Side-chain edits in a nanobody designed against a Pasteurellaceae acylphosphatase

The target, acylphosphatase from Pasteurellaceae: MTKQFFIYGRVQGVGFRYFTWKEAKKLGIKGFVRNRDDGSVEAIAQGSEEQLESFEQWLRLGPVTANVERVIVNAHKEISDEDFSVIRD

The starting nanobody, numbered sequentially along its chain: QVQLQESGGGLVQPGGSLRLSCAASGSISSINYMGWYRQPPGKQREWVATIINDDFTKYADSVKGRFAISRDNAKNTVYLQMNDLKPEDTAVYYCNAEQDGSSSWGQGTQVTVSS

Predicted structure:
């Protein structure tokens, strides 16, 4: 199953993408994470329902360096990514 | 990939209002991320507003409280209501949609705020 996450708050410039990558690798999730111009972090994640539930719970807390205020979750079509990557702007 | 076309730009006095429209070539109901950007004369394009799904909105600090983004899925159109316009709002305004990893952009519409 594949989900799209938009994370809002103090989430850019605080290592959020790096820690998201670490968590995704730990969980075995495929996809990517990137910063958006509106100040959000976007993640596309593909895995089992259990893996994605754990990932969402982690995203809602975030790393200690961040302040997560809102997470918006959408369904997403399947992706072909074989790993999880950080997208640079 | 959706095609986007902006309209509603023009010349307006400071303090005036304009409503921009962004017409899509197809259904926008499945497009989760839509927004407006602008490019002031001689400057880089800058983000203005985002709408996620049907109702979550974010704005650049410079326009917060004056601009409102909305969408009408039945008309496949995204709007930018611009109130209390200032000379610094002068720019070409671009509509943006993000779908399945691809960005779509309109051709832009000119907004000029001058006395």
């Amino acid at each position: 199953m594949t989900k799209q996450f938009f994370i809002y708050g103090r989430v850019q410039g605080v290592g959020f993408r790096y820690f998201t990558w670490k968590e995704a690798k730990k969980l075995g999730i495929k996809g990517f994470v990137r910063n958006r111009d509106d100040g959000s972090v976007e993640a596309i994640a593909q895995g089992s329902e259990e893996q994605l539930e754990s990932f969402e719970q982690w995203l809602r807390l975030g790393p200690v360096t961040a302040n997560v205020e809102r997470v918006i979750v959408n369904a997403h079509k399947e992706i072909s990514d074989e790993d999880f990557s950080v997208i640079r702007d | 990939q959706v095609q986007l076309q902006e309209s509603g730009g023009g010349l307006v006095q400071p303090g005036g209002s304009l409503r921009l429209s962004c017409a899509a070539s197809g259904s926008i109901s499945s497009i989760n991320y839509m927004g407006w950007y602008r490019q002031p004369p001689g400057k880089q394009r800058e983000w203005v507003a985002t709408i996620i799904n049907d109702d979550f909105t974010k704005y650049a600090d410079s326009v917060k409280g004056r601009f409102a983004i909305s969408r009408d899925n039945a008309k496949n159109t995204v709007y930018l209501q611009m109130n209390d316009l200032k000379p610094e709002d002068t720019a070409v305004y671009y509509c943006n949609a993000e779908q399945d990893g691809s960005s779509s952009w309109g051709q832009g519409t000119q907004v000029t705020v001058s006395s």

All structures and outcomes here were computed rather than measured, and each effect reflects how a predicted interface was rated.

Variant 1. E98D, in the binder's CDR3, gave a predicted gain over the starting design. E98 had formed salt bridges with target R34 and R36 and had also rested against R36. Aspartate, shorter by one methylene group, kept the salt bridges and gave up the packing. Either acid can complement these strand arginines, so the charge pairing survived, although the contacts do not show why the shorter one did better. This variant became the working design.

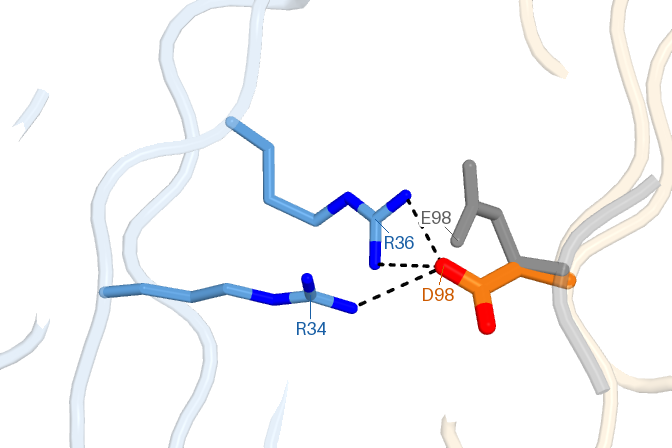
E98D with target R34 and R36, showing the old side chain in gray, the new one in orange and target residues in blue. Throughout, dashed lines are the polar contacts of just the one model drawn; the text counts only contacts that most of the models share.

Variant 2. Y33F/F56I, in CDR1 and CDR2, underperformed in silico by a wide margin. Binder Y33 had lain against target F6, R36 and D38, while binder F56 had covered target Y8, R70 and I72. The edits removed a hydroxyl from the first ring and replaced the second with a branched aliphatic group. The variant could not be placed reliably on the target, leaving no new contacts to interpret. Either change might have been responsible, and neither was kept.

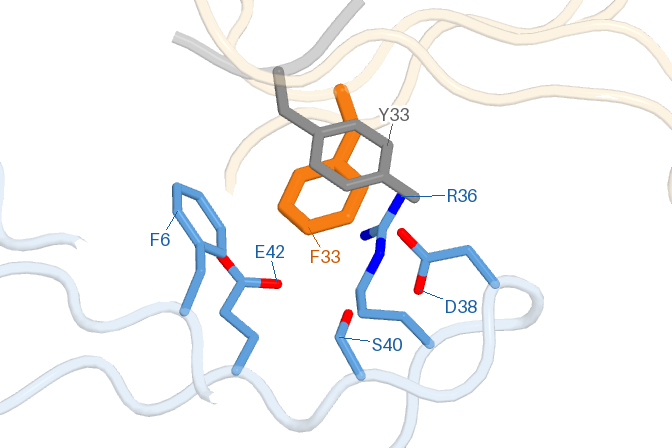
Y33F with target F6, R36, D38, S40 and E42.

Variant 3. With N32T/D98E, the modelled interface improved. In CDR1, T32 did what N32 had done, hydrogen bonding to target Q4 and resting against target N74. The restored E98 still paired with target R34 and R36, though it also sat near the like charge of target E42. Elsewhere, binder Y33 lost its packing against target D38, and binder D100 lost its salt bridge to target K77. These contacts do not account for the gain. One possibility is that threonine, being branched and less flexible, held the loop in a more suitable shape. The variant became the working design, now differing from the start only by N32T.

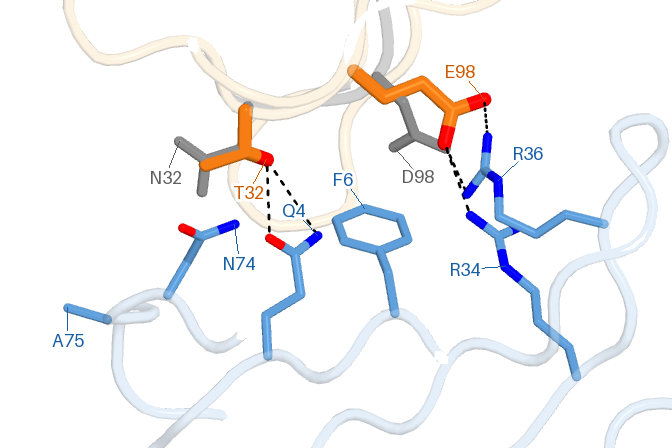
N32T/D98E with target Q4, F6, R34, R36, N74 and A75.

Variant 4. I52F, in CDR2, was predicted to destabilize the complex severely. Binder I52 had nestled against target F6, Y8 and I72, a largely hydrophobic patch on the strands. With phenylalanine, no dependable binding arrangement emerged. Since the edit stood alone and preserved hydrophobicity, shape is the likely issue: a broad, rigid ring may not fit where isoleucine did. The working design kept I52.

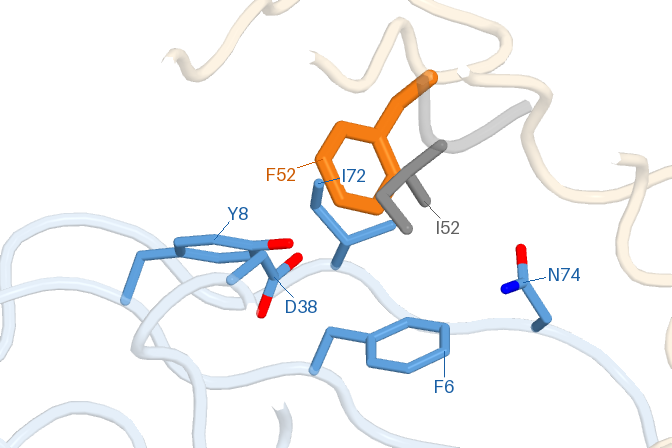
I52F with target F6, Y8, D38, I72 and N74.

Variant 5. Y33N/F56A brought a large predicted loss and was discarded. Binder Y33 had been in contact with target F6 and R36, and binder F56 with target Y8, R70 and I72. Aromatic rings can lie against other rings and against the flat end of an arginine, whereas asparagine and alanine offer much less surface for this. That may be why the nanobody's position became uncertain, but the two edits cannot be weighed separately.

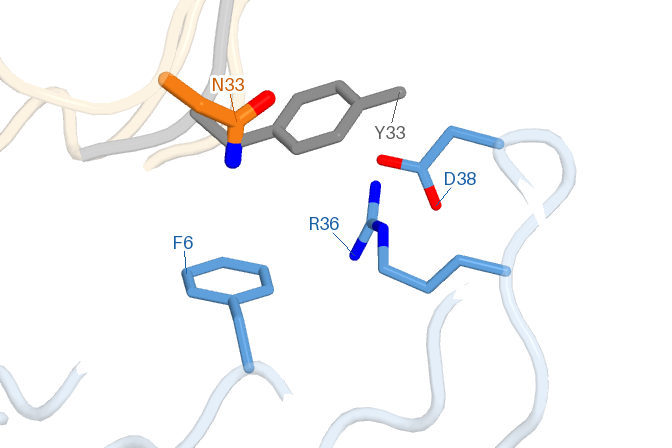
Y33N, laid onto the earlier design's pose, with target F6, R36 and D38.

Variant 6. Under I52V/F56R, both in CDR2, the modelled interface deteriorated sharply. The original binder residues had jointly covered target Y8 and I72, with I52 also reaching F6 and F56 reaching R70. Valine trimmed the hydrophobic surface, and arginine could have brought a positive charge close to target R70. Both explanations remain inferences, because the model did not settle on a complex. The working design was unchanged.

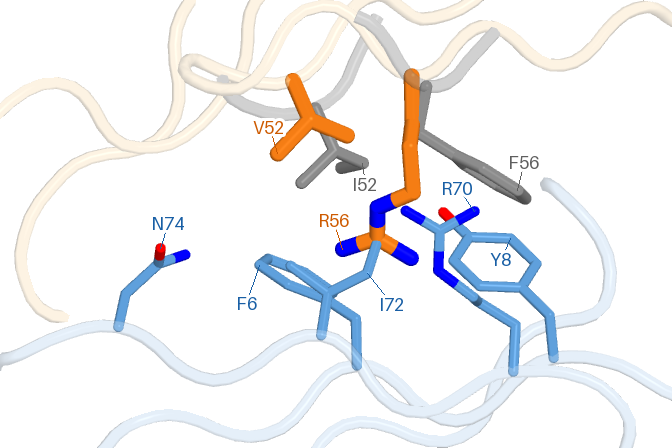
I52V/F56R, laid onto the earlier design's pose, with target F6, Y8, R70, I72 and N74.

Variant 7. T32R, in CDR1, fell far short of the working design in silico. Arginine still leaned against target N74, but the hydrogen bond that threonine had made to target Q4 was gone. Arginine has hydrogen-bond donors, yet they sit at the end of a long chain. The site therefore seems to suit a short polar residue, such as asparagine or threonine, that holds its polar group near the backbone. T32 stayed.

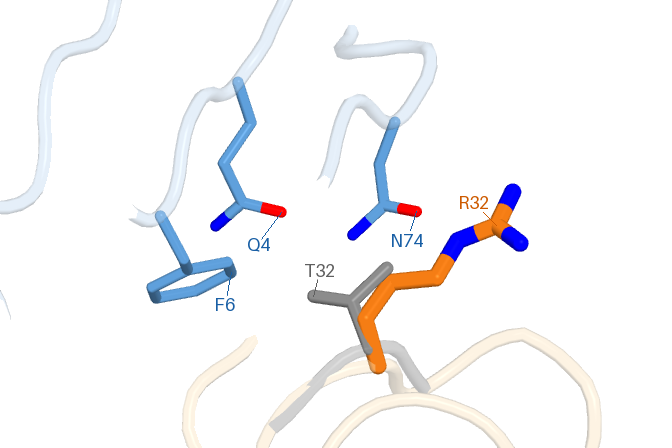
T32R with target Q4, F6 and N74.

Variant 8. D100Y, in CDR3, left the modelled interface about as good as before. Binder D100 had rested against target K77 and hydrogen bonded to its backbone. Tyrosine lost that bond but lay against both H76 and K77 of the same target loop. The broader contact plausibly made up for the polar one, and a negative charge was evidently dispensable here in the model. With no clear advantage to the edit, D100 was retained.

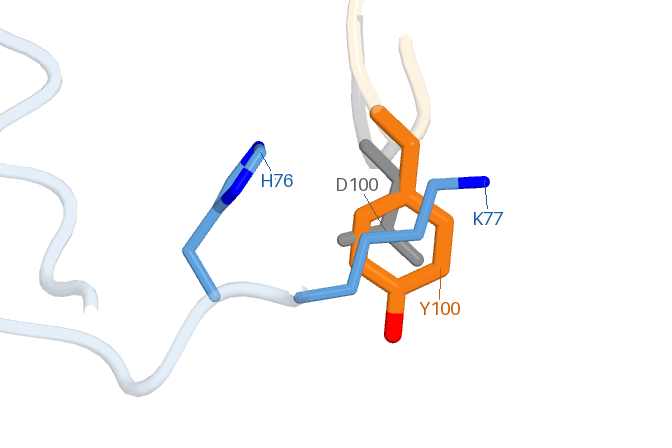
D100Y with target H76 and K77.

Variant 9. A predicted loss followed D100G. Glycine gave up both the hydrogen bond and the packing with target K77 and only grazed target H76. Binder E98 also ceased to lie near the like charge of target E42, but any relief was insufficient. Taken with the tyrosine result, this suggests that position 100 benefits from a side chain able to reach the target loop, although glycine may also have loosened CDR3. The edit was dropped.

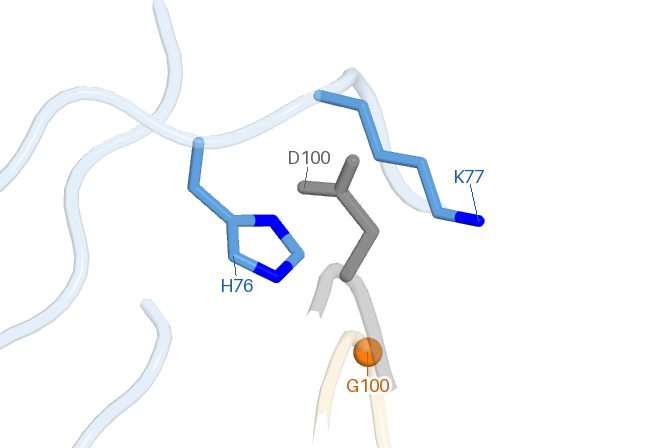
D100G with target H76 and K77.

Variant 10. I52G/F56Y was predicted to destabilize the complex greatly. Glycine removed the binder side chain that had met target F6, Y8 and I72, while tyrosine added a hydroxyl to the ring beside target Y8, R70 and I72. No trustworthy placement was found. Emptying position 52 was chemically the more drastic change, but the pairing left the effect of tyrosine at 56 unknown. Neither edit was carried forward.

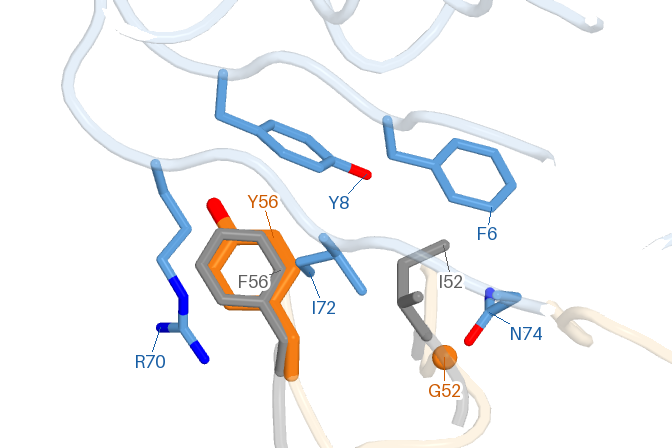
I52G/F56Y, laid onto the earlier design's pose, with target F6, Y8, R70, I72 and N74.

Variant 11. T32R/D100F underperformed heavily in silico. Binder R32 again touched target N74 without bonding to Q4. Binder F100, like the earlier tyrosine, traded the hydrogen bond to the backbone of target K77 for contact with H76 and K77, and binder E98 was no longer close to target E42. Because T32R alone had produced a large predicted loss, it could account for this one, and little can be concluded about phenylalanine. The working design stood.

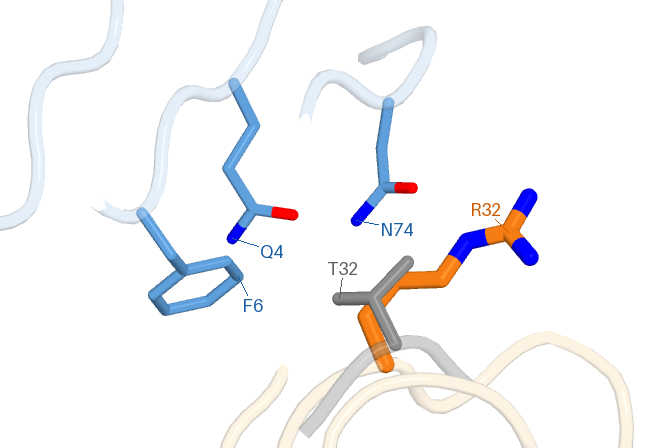
T32R with target Q4, F6 and N74.

Variant 12. The modelled interface deteriorated drastically with Y33A/F56A. Methyl groups replaced the binder ring that had met target F6 and R36 and the one that had met target Y8, R70 and I72. The prediction offered no credible docking. As with Y33N/F56A, the result was consistent with a need for aromatic surface at one or both positions, and both rings remained in the working design.

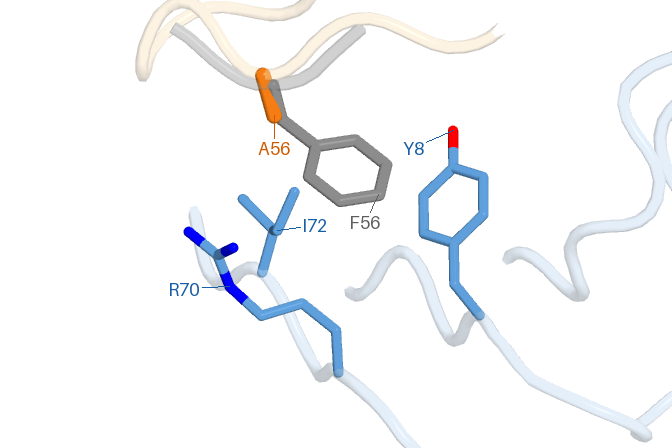
F56A, laid onto the earlier design's pose, with target Y8, R70 and I72.

Variant 13. T32Y produced a large predicted loss. Threonine had bonded to target Q4 while sitting against target N74, but with tyrosine the binder's placement became unreliable. Both residues carry a hydroxyl, though tyrosine holds it much farther out on a bulky ring. Together with T32R, this pointed to a site that rewards short reach and accommodates large residues poorly. Threonine was kept.

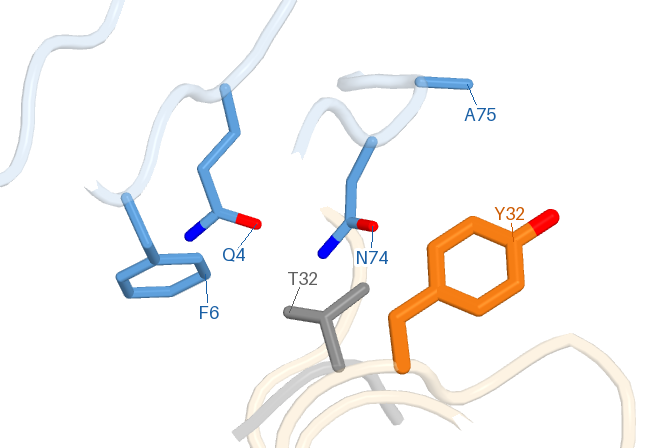
T32Y with target Q4, F6, N74 and A75.

Variant 14. T50S/F56P, both in CDR2, performed far worse in silico and was set aside. Binder T50 had hydrogen bonded to target D38 and pressed against it, and serine preserved the hydroxyl while losing a methyl group. Proline removed the aromatic cover over target Y8, R70 and I72 and would also constrain the binder's backbone. Proline is the likelier cause on chemical grounds, but with the complex poorly defined and neither edit tried alone, that remains a guess.

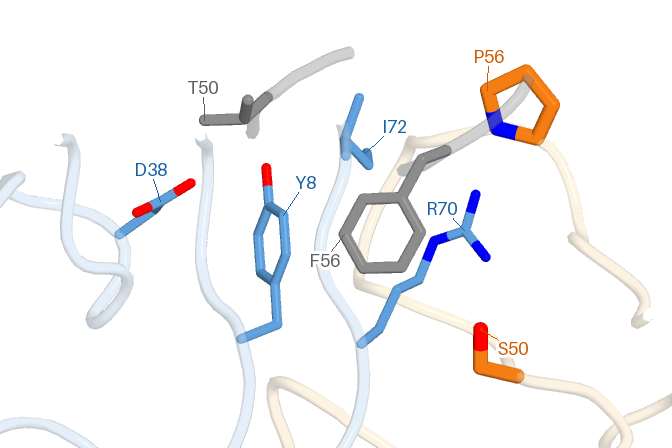
T50S/F56P with target Y8, D38, R70 and I72.

Variant 15. I31F/I52F was predicted to be strongly destabilizing. Binder I31, in CDR1, had made no consistent contact with the target, whereas I52 had sat against target F6, Y8 and I72. The model was again unsure where the nanobody belonged. I52F had been enough to cause this by itself, so the variant showed only that a ring at 31 did not rescue it. Both isoleucines stayed.

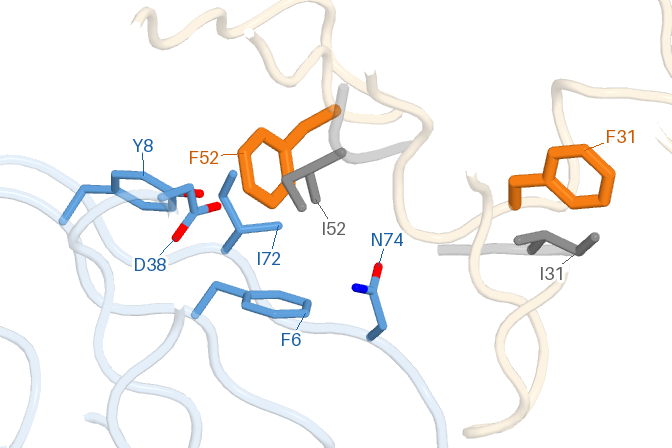
I31F/I52F with target F6, Y8, D38, I72 and N74.

Variant 16. With I52Y, the modelled interface deteriorated severely. The fit of isoleucine against target F6, Y8 and I72 gave way to an uncertain binding arrangement. Tyrosine thus behaved like phenylalanine, reinforcing the inference that this space suits a compact aliphatic group, even though the patch itself is rich in aromatic rings. The edit was not adopted.

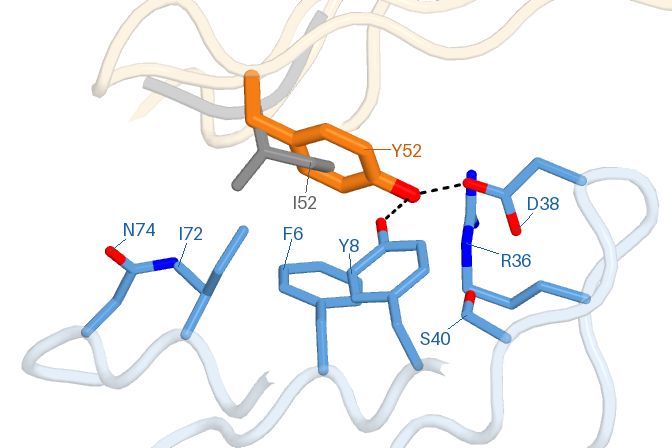
I52Y with target F6, Y8, R36, D38, S40, I72 and N74.

Variant 17. I52N/N53R, at neighbouring CDR2 positions, gave a large predicted loss. Asparagine put a polar amide where isoleucine had met target F6, Y8 and I72, and arginine replaced the short binder side chain that had hydrogen bonded to target N74. Burying a polar group or disrupting that bond could each have been costly, but no reliable complex was available to distinguish them. The working design remained as it was.

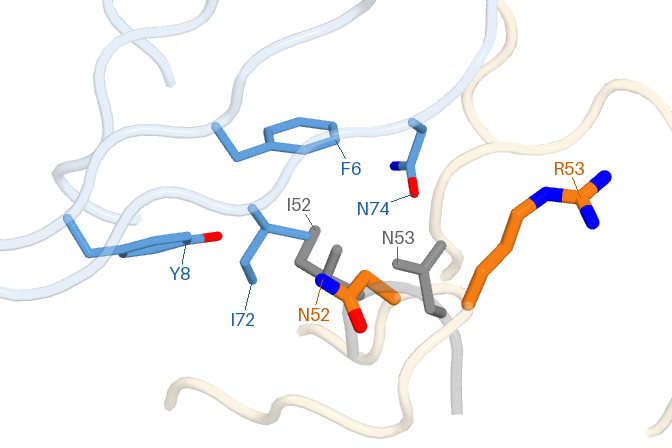
I52N/N53R, laid onto the earlier design's pose, with target F6, Y8, I72 and N74.

The best design overall was variant 3: QVQLQESGGGLVQPGGSLRLSCAASGSISSITYMGWYRQPPGKQREWVATIINDDFTKYADSVKGRFAISRDNAKNTVYLQMNDLKPEDTAVYYCNAEQDGSSSWGQGTQVTVSS

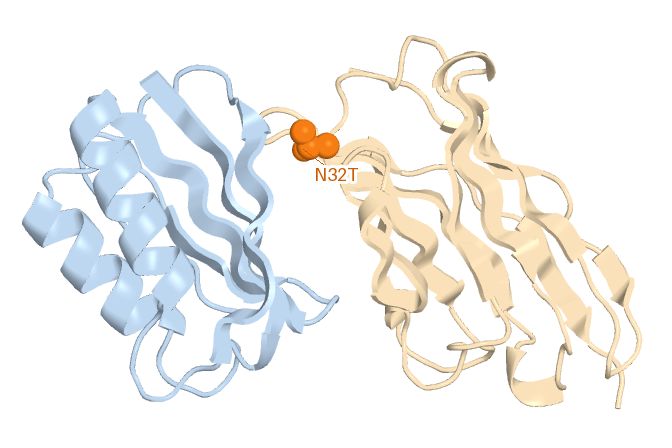
The whole final complex, with the target in pale blue, the binder in pale orange and the side chain that differs from the start as orange spheres.

This design far outperformed the start in silico, with a moderately confident predicted interface. Because position 98 had returned to glutamate, that comparison isolated N32T as the source of the gain. Aspartate at 98 was never tried alongside T32.

For this target, the predictions favor a short polar residue at binder position 32, especially threonine, bonding to target Q4, and isoleucine at 52 against target F6, Y8 and I72. They support keeping binder Y33 against target F6 and R36, and binder F56 over target Y8, R70 and I72, although these were only edited in combination. Binder position 98 paired with target R34 and R36 as either acid, and position 100 accepted aspartate or tyrosine beside target K77. The remaining contacts were not tested individually: binder Y37, W47 and T50 at the target's D37–D38 loop, binder N53 at target N74, and binder K58 at target Y8. The predictions argue against long or bulky residues at 32, aromatic rings at 52, glycine at 100, and stripping the rings from 33 and 56 together.